The target was the lipid A acyltransferase PagP from Enterobacteriaceae.

Target sequence: MITSCKPWQEPEHYDLYVPAITWHARFAYDKEKTDGYNERPWGAGFGVSRWDDKGNWHGLYLMAFKDSFNKWEPIGGYGWEKTWRPLADDNFHLGLGYTLGVTARDNWNYIPIPVILPLASIGYGPATFQMTYIPGTYNNGNVYFAWARFQF

Starting minibinder: GGGGSSSSEESLKKMKIAIVAAFTAIIMAAPEKTMMVIELMFEFYKAFKKGDLKKLKKLMDKVEKILEKLKDKADDDAAKLIAKAIKLIKKAKN

Predicted structure:
Amino acid sequence: MITSCKPWQEPEHYDLYVPAITWHARFAYDKEKTDGYNERPWGAGFGVSRWDDKGNWHGLYLMAFKDSFNKWEPIGGYGWEKTWRPLADDNFHLGLGYTLGVTARDNWNYIPIPVILPLASIGYGPATFQMTYIPGTYNNGNVYFAWARFQF
Amino acid sequence: GGGGSSSSEESLKKMKIAIVAAFTAIIMAAPEKTMMVIELMFEFYKAFKKGDLKKLKKLMDKVEKILEKLKDKADDDAAKLIAKAIKLIKKAKN
Repeated sequence: MITSCKPWQEPEHYDLYVPAITWHARFAYDKEKTDGYNERPWGAGFGVSRWDDKGNWHGLYLMAFKDSFNKWEPIGGYGWEKTWRPLADDNFHLGLGYTLGVTARDNWNYIPIPVILPLASIGYGPATFQMTYIPGTYNNGNVYFAWARFQF
Repeated sequence: GGGGSSSSEESLKKMKIAIVAAFTAIIMAAPEKTMMVIELMFEFYKAFKKGDLKKLKKLMDKVEKILEKLKDKADDDAAKLIAKAIKLIKKAKN
């Protein structure tokens, strides 16, 4: 009897996301703009995830956090990371990948916008520090956003 | 009433959903409590790994009390999230 592969309705893990840092890349901004931005993103998120047969990470998430103007920004989507486990106990893990999601911001009337962003992470056991980079132009974008992710 | 009949897996799933919702609500209502949430998360992780239902219910009672206290001081949006989290915790304990 073939045991069916579980879809996302039967996930391996449930995850909590805790926004930690927003950092506007100073080399791409006038100082006066970065002095006014919120870089402590209040918020939280949750998701489901699994580690596939190759040990790579797959996640579905929904998060809301305070953006650079201290307004709520929801985001939801799918993330994937190729994961390396260089230590013998396999708890230490590093990841690189991408996320495909939809976000909305107050400053454009919460119109949903699709996004594709890179992902990188470092973690141990159930705890992962994960980040993205939002590319842009001078004084617009070029933002690092990082969060903690905890699996159950 | 009866616990989840033949499925302790279903009961544990409800507990996981409930505490993820609860921790989300706590962090959004009181971000200064983030370190407390992280500590509780590790306690839940260890209890889930051992299958210690008694410890899980005790931890869930502790989280429920934190949520009730925060609800009294929360703004309208946070209070709604907290109320939902409390409902999920109560449902998962049954």

All structures and binding effects described here were computed rather than measured, and may be mistaken.

## Trial 1: I17M and F23K

With I17M and F23K, the binder was predicted to fall far short of the starting design. In its first helix, Ile17 had packed on target Tyr14 and Phe23 on target Leu16. The variant could not be placed reliably, perhaps because lysine brought a charge against that nonpolar leucine. The start remained the working design.

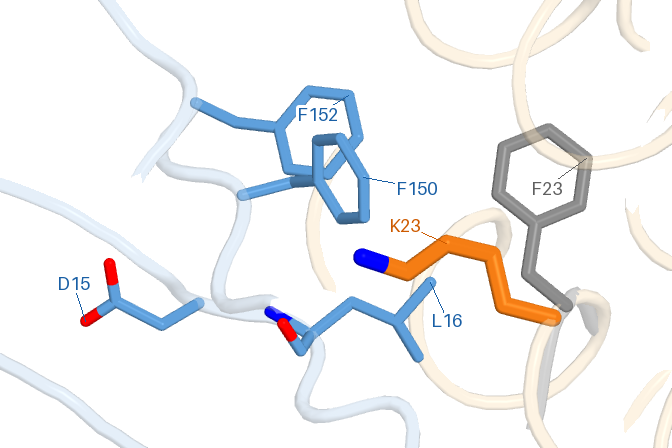
F23K overlaid on the earlier pose near target Asp15, Leu16, Phe150 and Phe152, with the old side chain gray, the new one orange and target residues blue. Here and below, any dashes link polar atoms that lie close in one sampled model; the discussion ignores those that don't recur across predictions.

## Trial 2: I17M and F44L

Per the model, I17M with F44L probably left affinity about unchanged. Met17 kept the contact with target Tyr14 and added Phe46, while Leu44, like the phenylalanine before it, only grazed target Phe152. Binder Tyr45 gained target Phe150, but binder Lys13 and Lys16 lost Tyr14. Gains and losses may have cancelled, and neither mutation was kept.

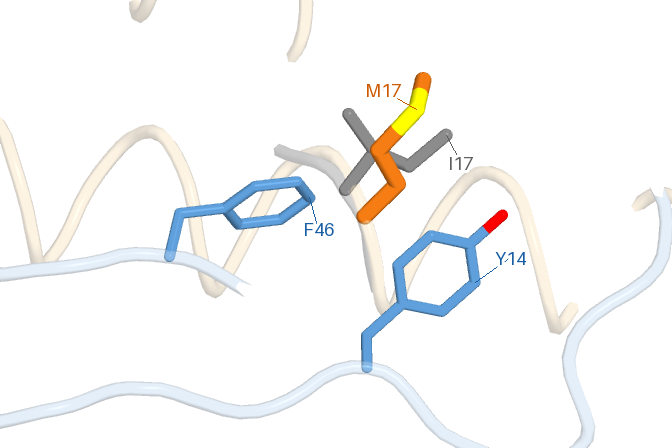
I17M beside target Tyr14 and Phe46.

## Trial 3: T24I and F44T

The T24I, F44T variant was expected to bind less tightly than the working design. Thr24 had rested on target Ala44, and binder Phe44 had brushed target Phe152. No dependable complex emerged. Isoleucine may have crowded the strand, or threonine may have weakened the binder's second helix, and the pair was dropped.

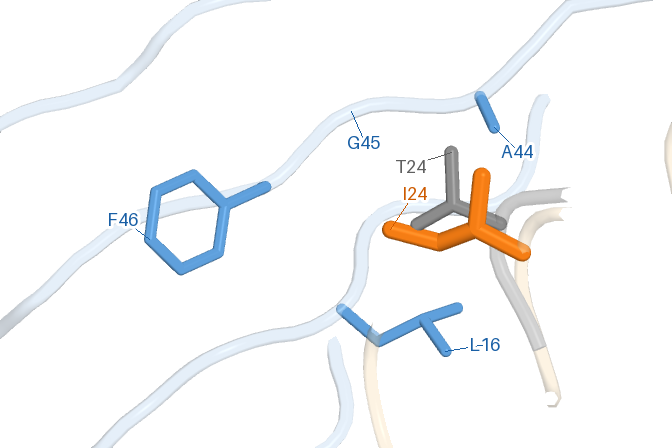
T24I with target Leu16, Ala44, Gly45 and Phe46.

## Trial 4: K13Y and M28F

Given K13Y and M28F, the modelled binder greatly underperformed the working design and was set aside. Lys13 had lain against target Tyr14, and Met28 across target Gly43, Ala44 and Trp72. The new binding mode was uncertain, but a rigid ring might fit that patch less readily than flexible methionine.

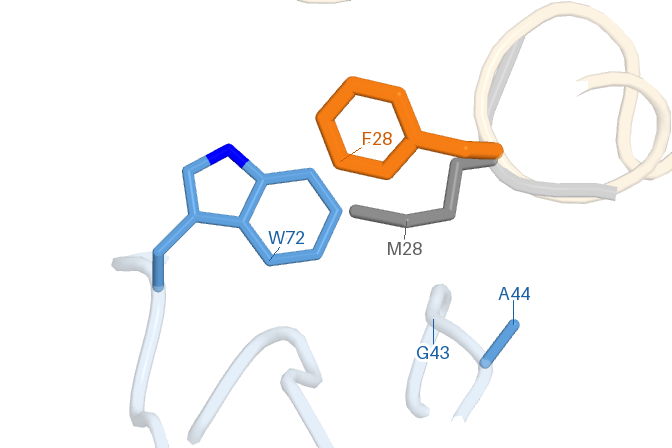
M28F superposed on the earlier pose, with target Gly43, Ala44 and Trp72.

## Trial 5: V20E and F42W

The model suggested that V20E with F42W sharply lowered affinity. Val20 had nestled among target Asp15, Phe46 and Phe152, and Phe42 had met target Phe150. The variant found no convincing position and was discarded. Burying glutamate between aromatic rings and near an aspartate was plausibly costly, though tryptophan's bulk could also have contributed.

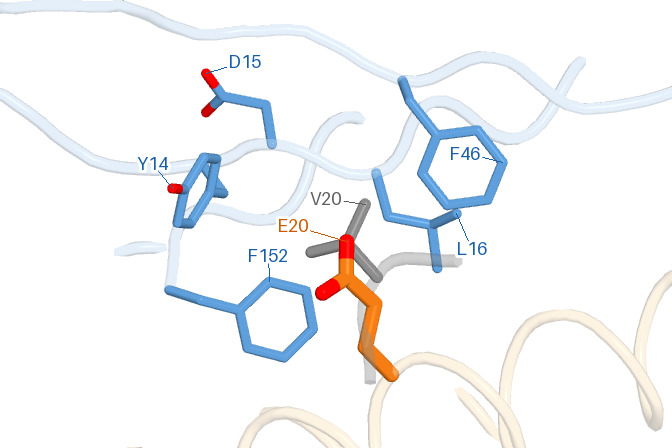
V20E among target Tyr14, Asp15, Leu16, Phe46 and Phe152.

## Trial 6: I17Y and F23I

The I17Y, F23I variant was predicted to bind far less tightly and was not kept. The original residues had covered target Tyr14 and Leu16, respectively, but their replacements' contacts were unresolved. Isoleucine kept position 23 hydrophobic, so either shape mattered there or tyrosine was poorly accommodated at 17.

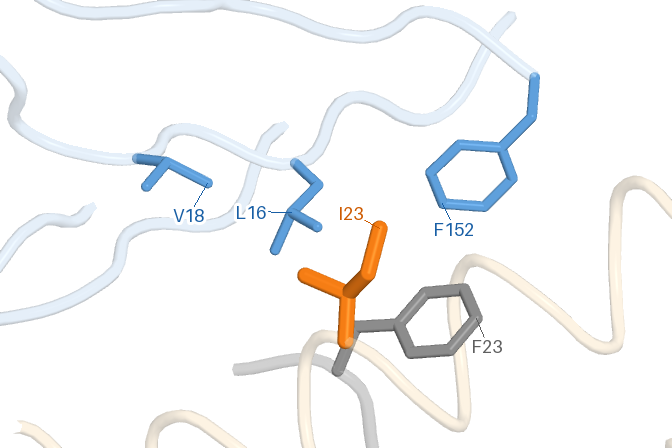
F23I near target Leu16, Val18 and Phe152.

## Trial 7: K13L and M28F

With K13L and M28F, the binder fared much worse in the calculation, and the working design stood. No trustworthy arrangement replaced Lys13 on target Tyr14 or Met28 on the patch by target Trp72. Two losses with Phe28 cast suspicion on that ring, although both variants also gave up Lys13.

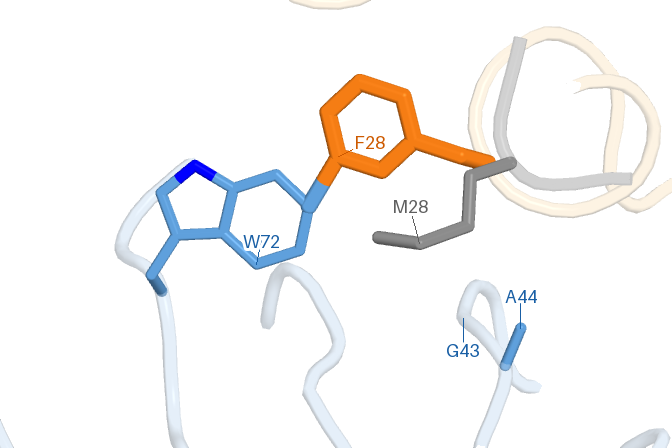
M28F beside target Gly43, Ala44 and Trp72.

## Trial 8: K13I and F23L

According to the model, K13I with F23L probably cut affinity severely. Lys13 had touched target Tyr14, and Phe23 target Leu16, but the variant's placement was doubtful and it was dropped. Leucine suits a helix well, so the loss may have reflected the missing aromatic surface or, again, the removal of Lys13.

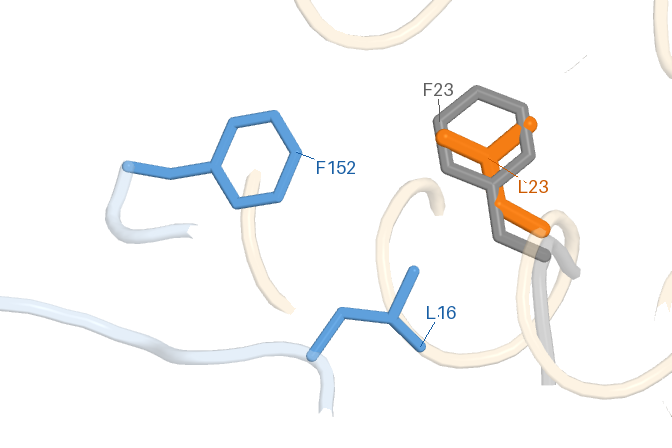
F23L laid onto the earlier pose, with target Leu16 and Phe152.

## Trial 9: F23E and I38S

The F23E, I38S variant was computed to bind much more weakly and went no further. Phe23 had packed against target Leu16, while Ile38 had only skimmed target Phe150. No clear docking resulted. Both mutations put polar groups opposite greasy side chains, which would offer little compensation for shedding water.

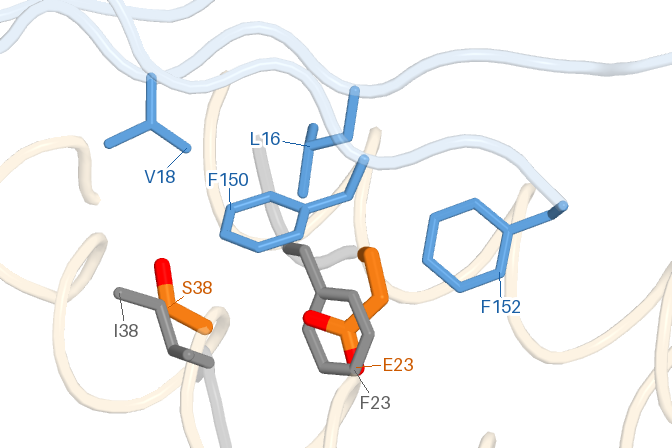
F23E and I38S with target Leu16, Val18, Phe150 and Phe152.

## Trial 10: I17V and I27P

Carrying I17V and I27P, the binder was predicted to trail far behind the working design, which stayed unchanged. Ile17 had contacted target Tyr14, and Ile27 had bridged target Val18 and Ala44. The new contacts could not be trusted. Proline lacks the amide hydrogen a helix needs and may have distorted the first helix.

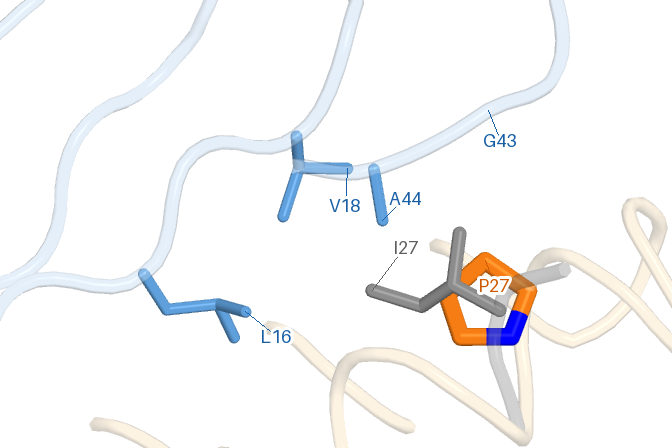
I27P near target Leu16, Val18, Gly43 and Ala44.

## Trial 11: Y45H and D76K

Per the model, Y45H with D76K probably raised affinity. His45 packed on target Pro126 as tyrosine had, while position 76, in the binder's fourth helix, made no lasting target contact before or after. The contacts did not explain the gain, which could have come from the smaller ring or the charge reversal. Both mutations entered the working design.

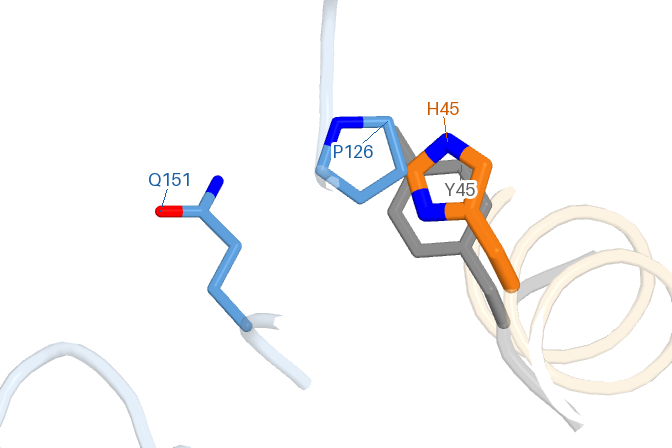
Y45H beside target Pro126 and Gln151.

## Trial 12: P31L and F42I

The P31L, F42I variant was expected to bind far less tightly than the updated working design. Pro31, in a binder loop, had sat against target Trp42, and binder Phe42 against target Phe150. The variant lacked a reliable pose and was discarded. Proline and phenylalanine both pack well on aromatic rings, so either loss could have mattered.

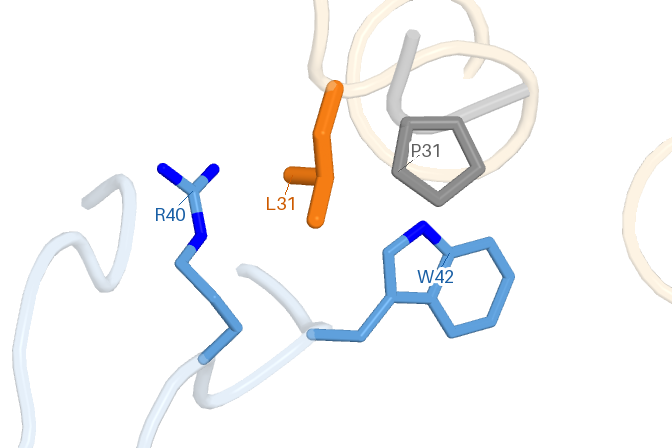
P31L with target Arg40 and Trp42.

## Trial 13: I17M and I27V

With I17M and I27V, the modelled binder performed far below the working design and was not retained. Ile17 had met target Tyr14, and Ile27 target Val18, but the new interface was ill defined. Since I17M had been tolerated alongside F44L, shortening residue 27 seemed the likelier cause, though that comparison involved an earlier background.

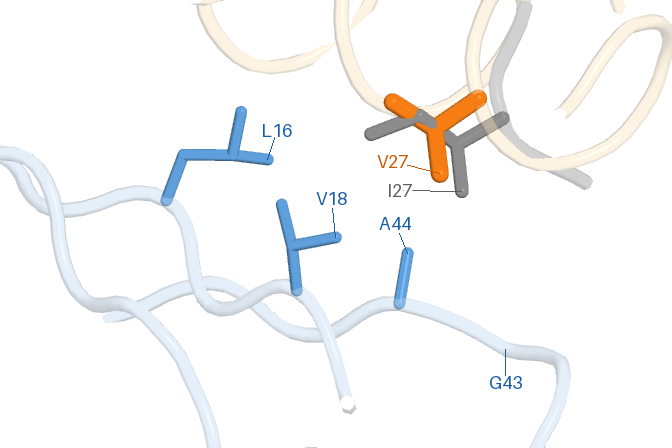
I27V near target Leu16, Val18, Gly43 and Ala44.

## Trial 14: K16M and T34M

The calculation indicated that K16M with T34M greatly reduced affinity. Lys16 had packed on target Tyr14 and Phe152, while Thr34 had hardly reached target Val18. The variant could not be docked with confidence and was dropped. Lysine's charge may have favored those rings, or the longer residue at 34 may have disturbed packing.

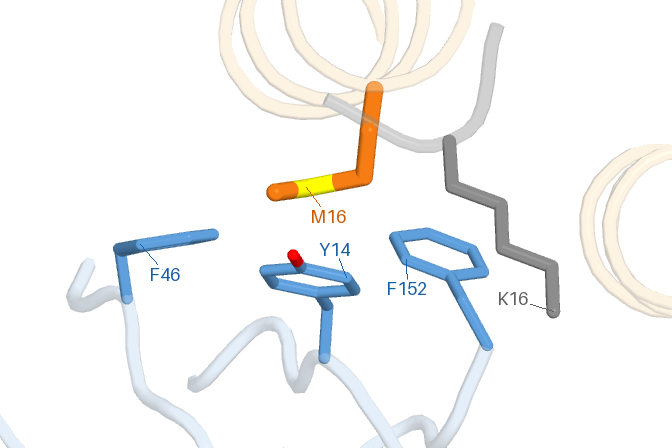
K16M with target Tyr14, Phe46 and Phe152.

## Trial 15: K16T and F44I

The K16T, F44I variant was predicted to bind much less tightly, leaving the working design in place. Lys16 had spanned target Tyr14 and Phe152, with binder Phe44 just touching the latter. The new geometry was uncertain. Threonine lacks lysine's reach and charge, and both replacements branch near the backbone, which may have strained their helices.

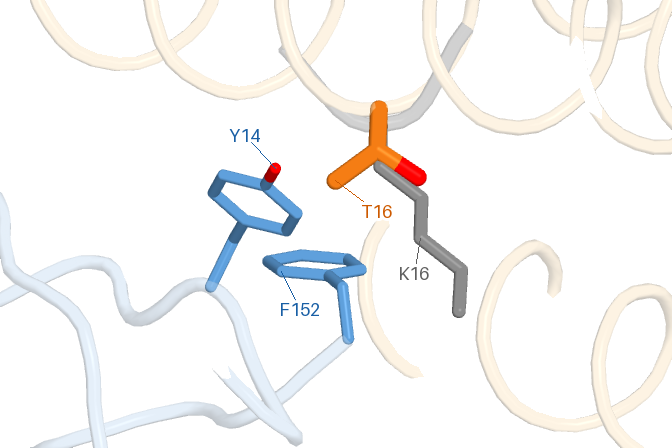
K16T overlaid on the earlier pose, beside target Tyr14 and Phe152.

## Trial 16: M41S and K93L

Given M41S and K93L, the binder was predicted to outperform the working design by a wide margin. Met41 had contacted target Leu16, Phe150 and Phe152, whereas Ser41 kept only the two rings. Target Phe150 gained binder His45 and lost binder Ile38. Position 93 had no steady target contact as either residue. A smaller side chain at 41 may have let the second helix settle better, although Leu93 could have helped the fold. Both were carried forward.

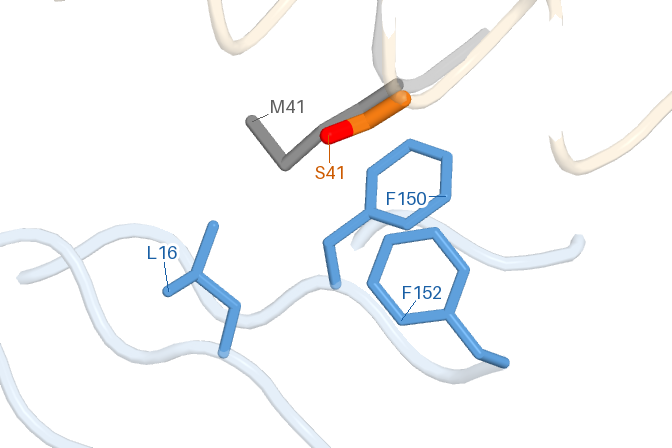
M41S with target Leu16, Phe150 and Phe152.

## Trial 17: S41Y and F42V

Per the model, S41Y with F42V probably lowered affinity steeply. Tyr41 kept target Phe150, lost Phe152 and reached Pro126 and Gln151, hydrogen bonding to the latter's backbone. Residue 42 traded target Phe150 for Tyr124, and binder Val20 lost target Tyr14, Asp15 and Phe46. The binder appeared to have shifted, sacrificing more packing than a hydrogen bond could repay, and neither mutation was kept.

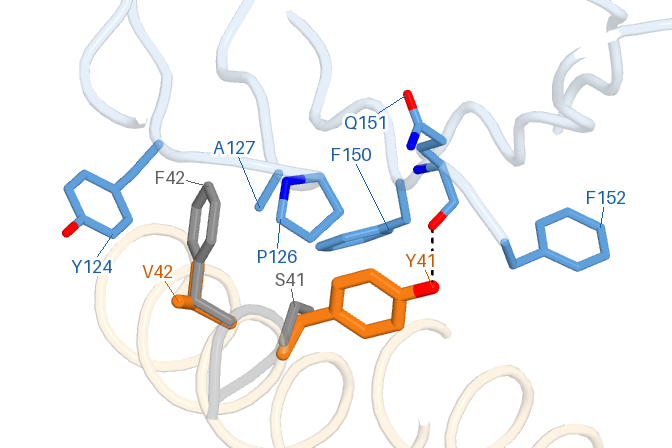
S41Y and F42V, with the old binder laid onto the new pose, near target Tyr124, Pro126, Ala127, Phe150, Gln151 and Phe152.

## What the target wants from a binder

The best design came from trial 16 and carried M41S, Y45H, D76K and K93L. It was predicted to bind far better than the start, with a confidently modelled interface.

Final sequence: GGGGSSSSEESLKKMKIAIVAAFTAIIMAAPEKTMMVIELSFEFHKAFKKGDLKKLKKLMDKVEKILEKLKDKADKDAAKLIAKAIKLIKKALN

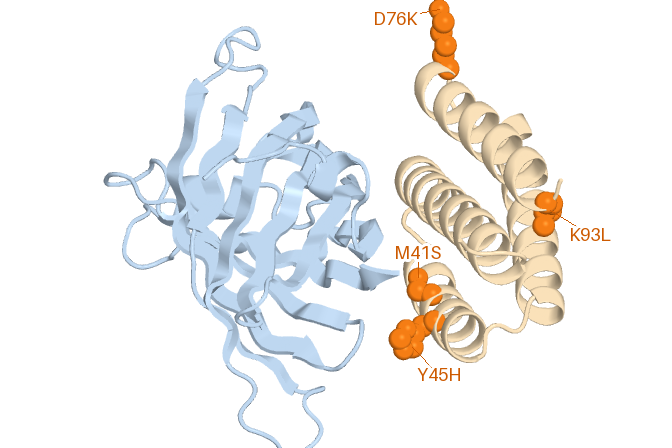
The final complex, with the target pale blue, the binder pale orange and the side chains changed by M41S, Y45H, D76K and K93L as orange spheres.

The predictions favored a largely nonpolar helical face laid across PagP's strands. In the binder's first helix, that meant long Lys16 and hydrophobic Ile17 and Val20 around target Tyr14, aromatic Phe23 on target Leu16 and Phe152, and compact Thr24 on target Ala44. Further along, binder Ile27, flexible Met28 and the loop's Pro31 met target Val18, Trp72 and Trp42, respectively.

In the second helix, they favored small Ser41 amid the rings of Phe42, Phe44, His45 and Phe48, together covering target Pro126, Phe150 and Phe152. They disfavored variants with charge at binder positions 20 or 23, aliphatic replacements for Phe23 or Phe42, valine or proline at 27, large rings at 28 or 41, or loss of Lys13, Lys16 or Pro31. Because mutations always came in pairs, each of these preferences remained an inference.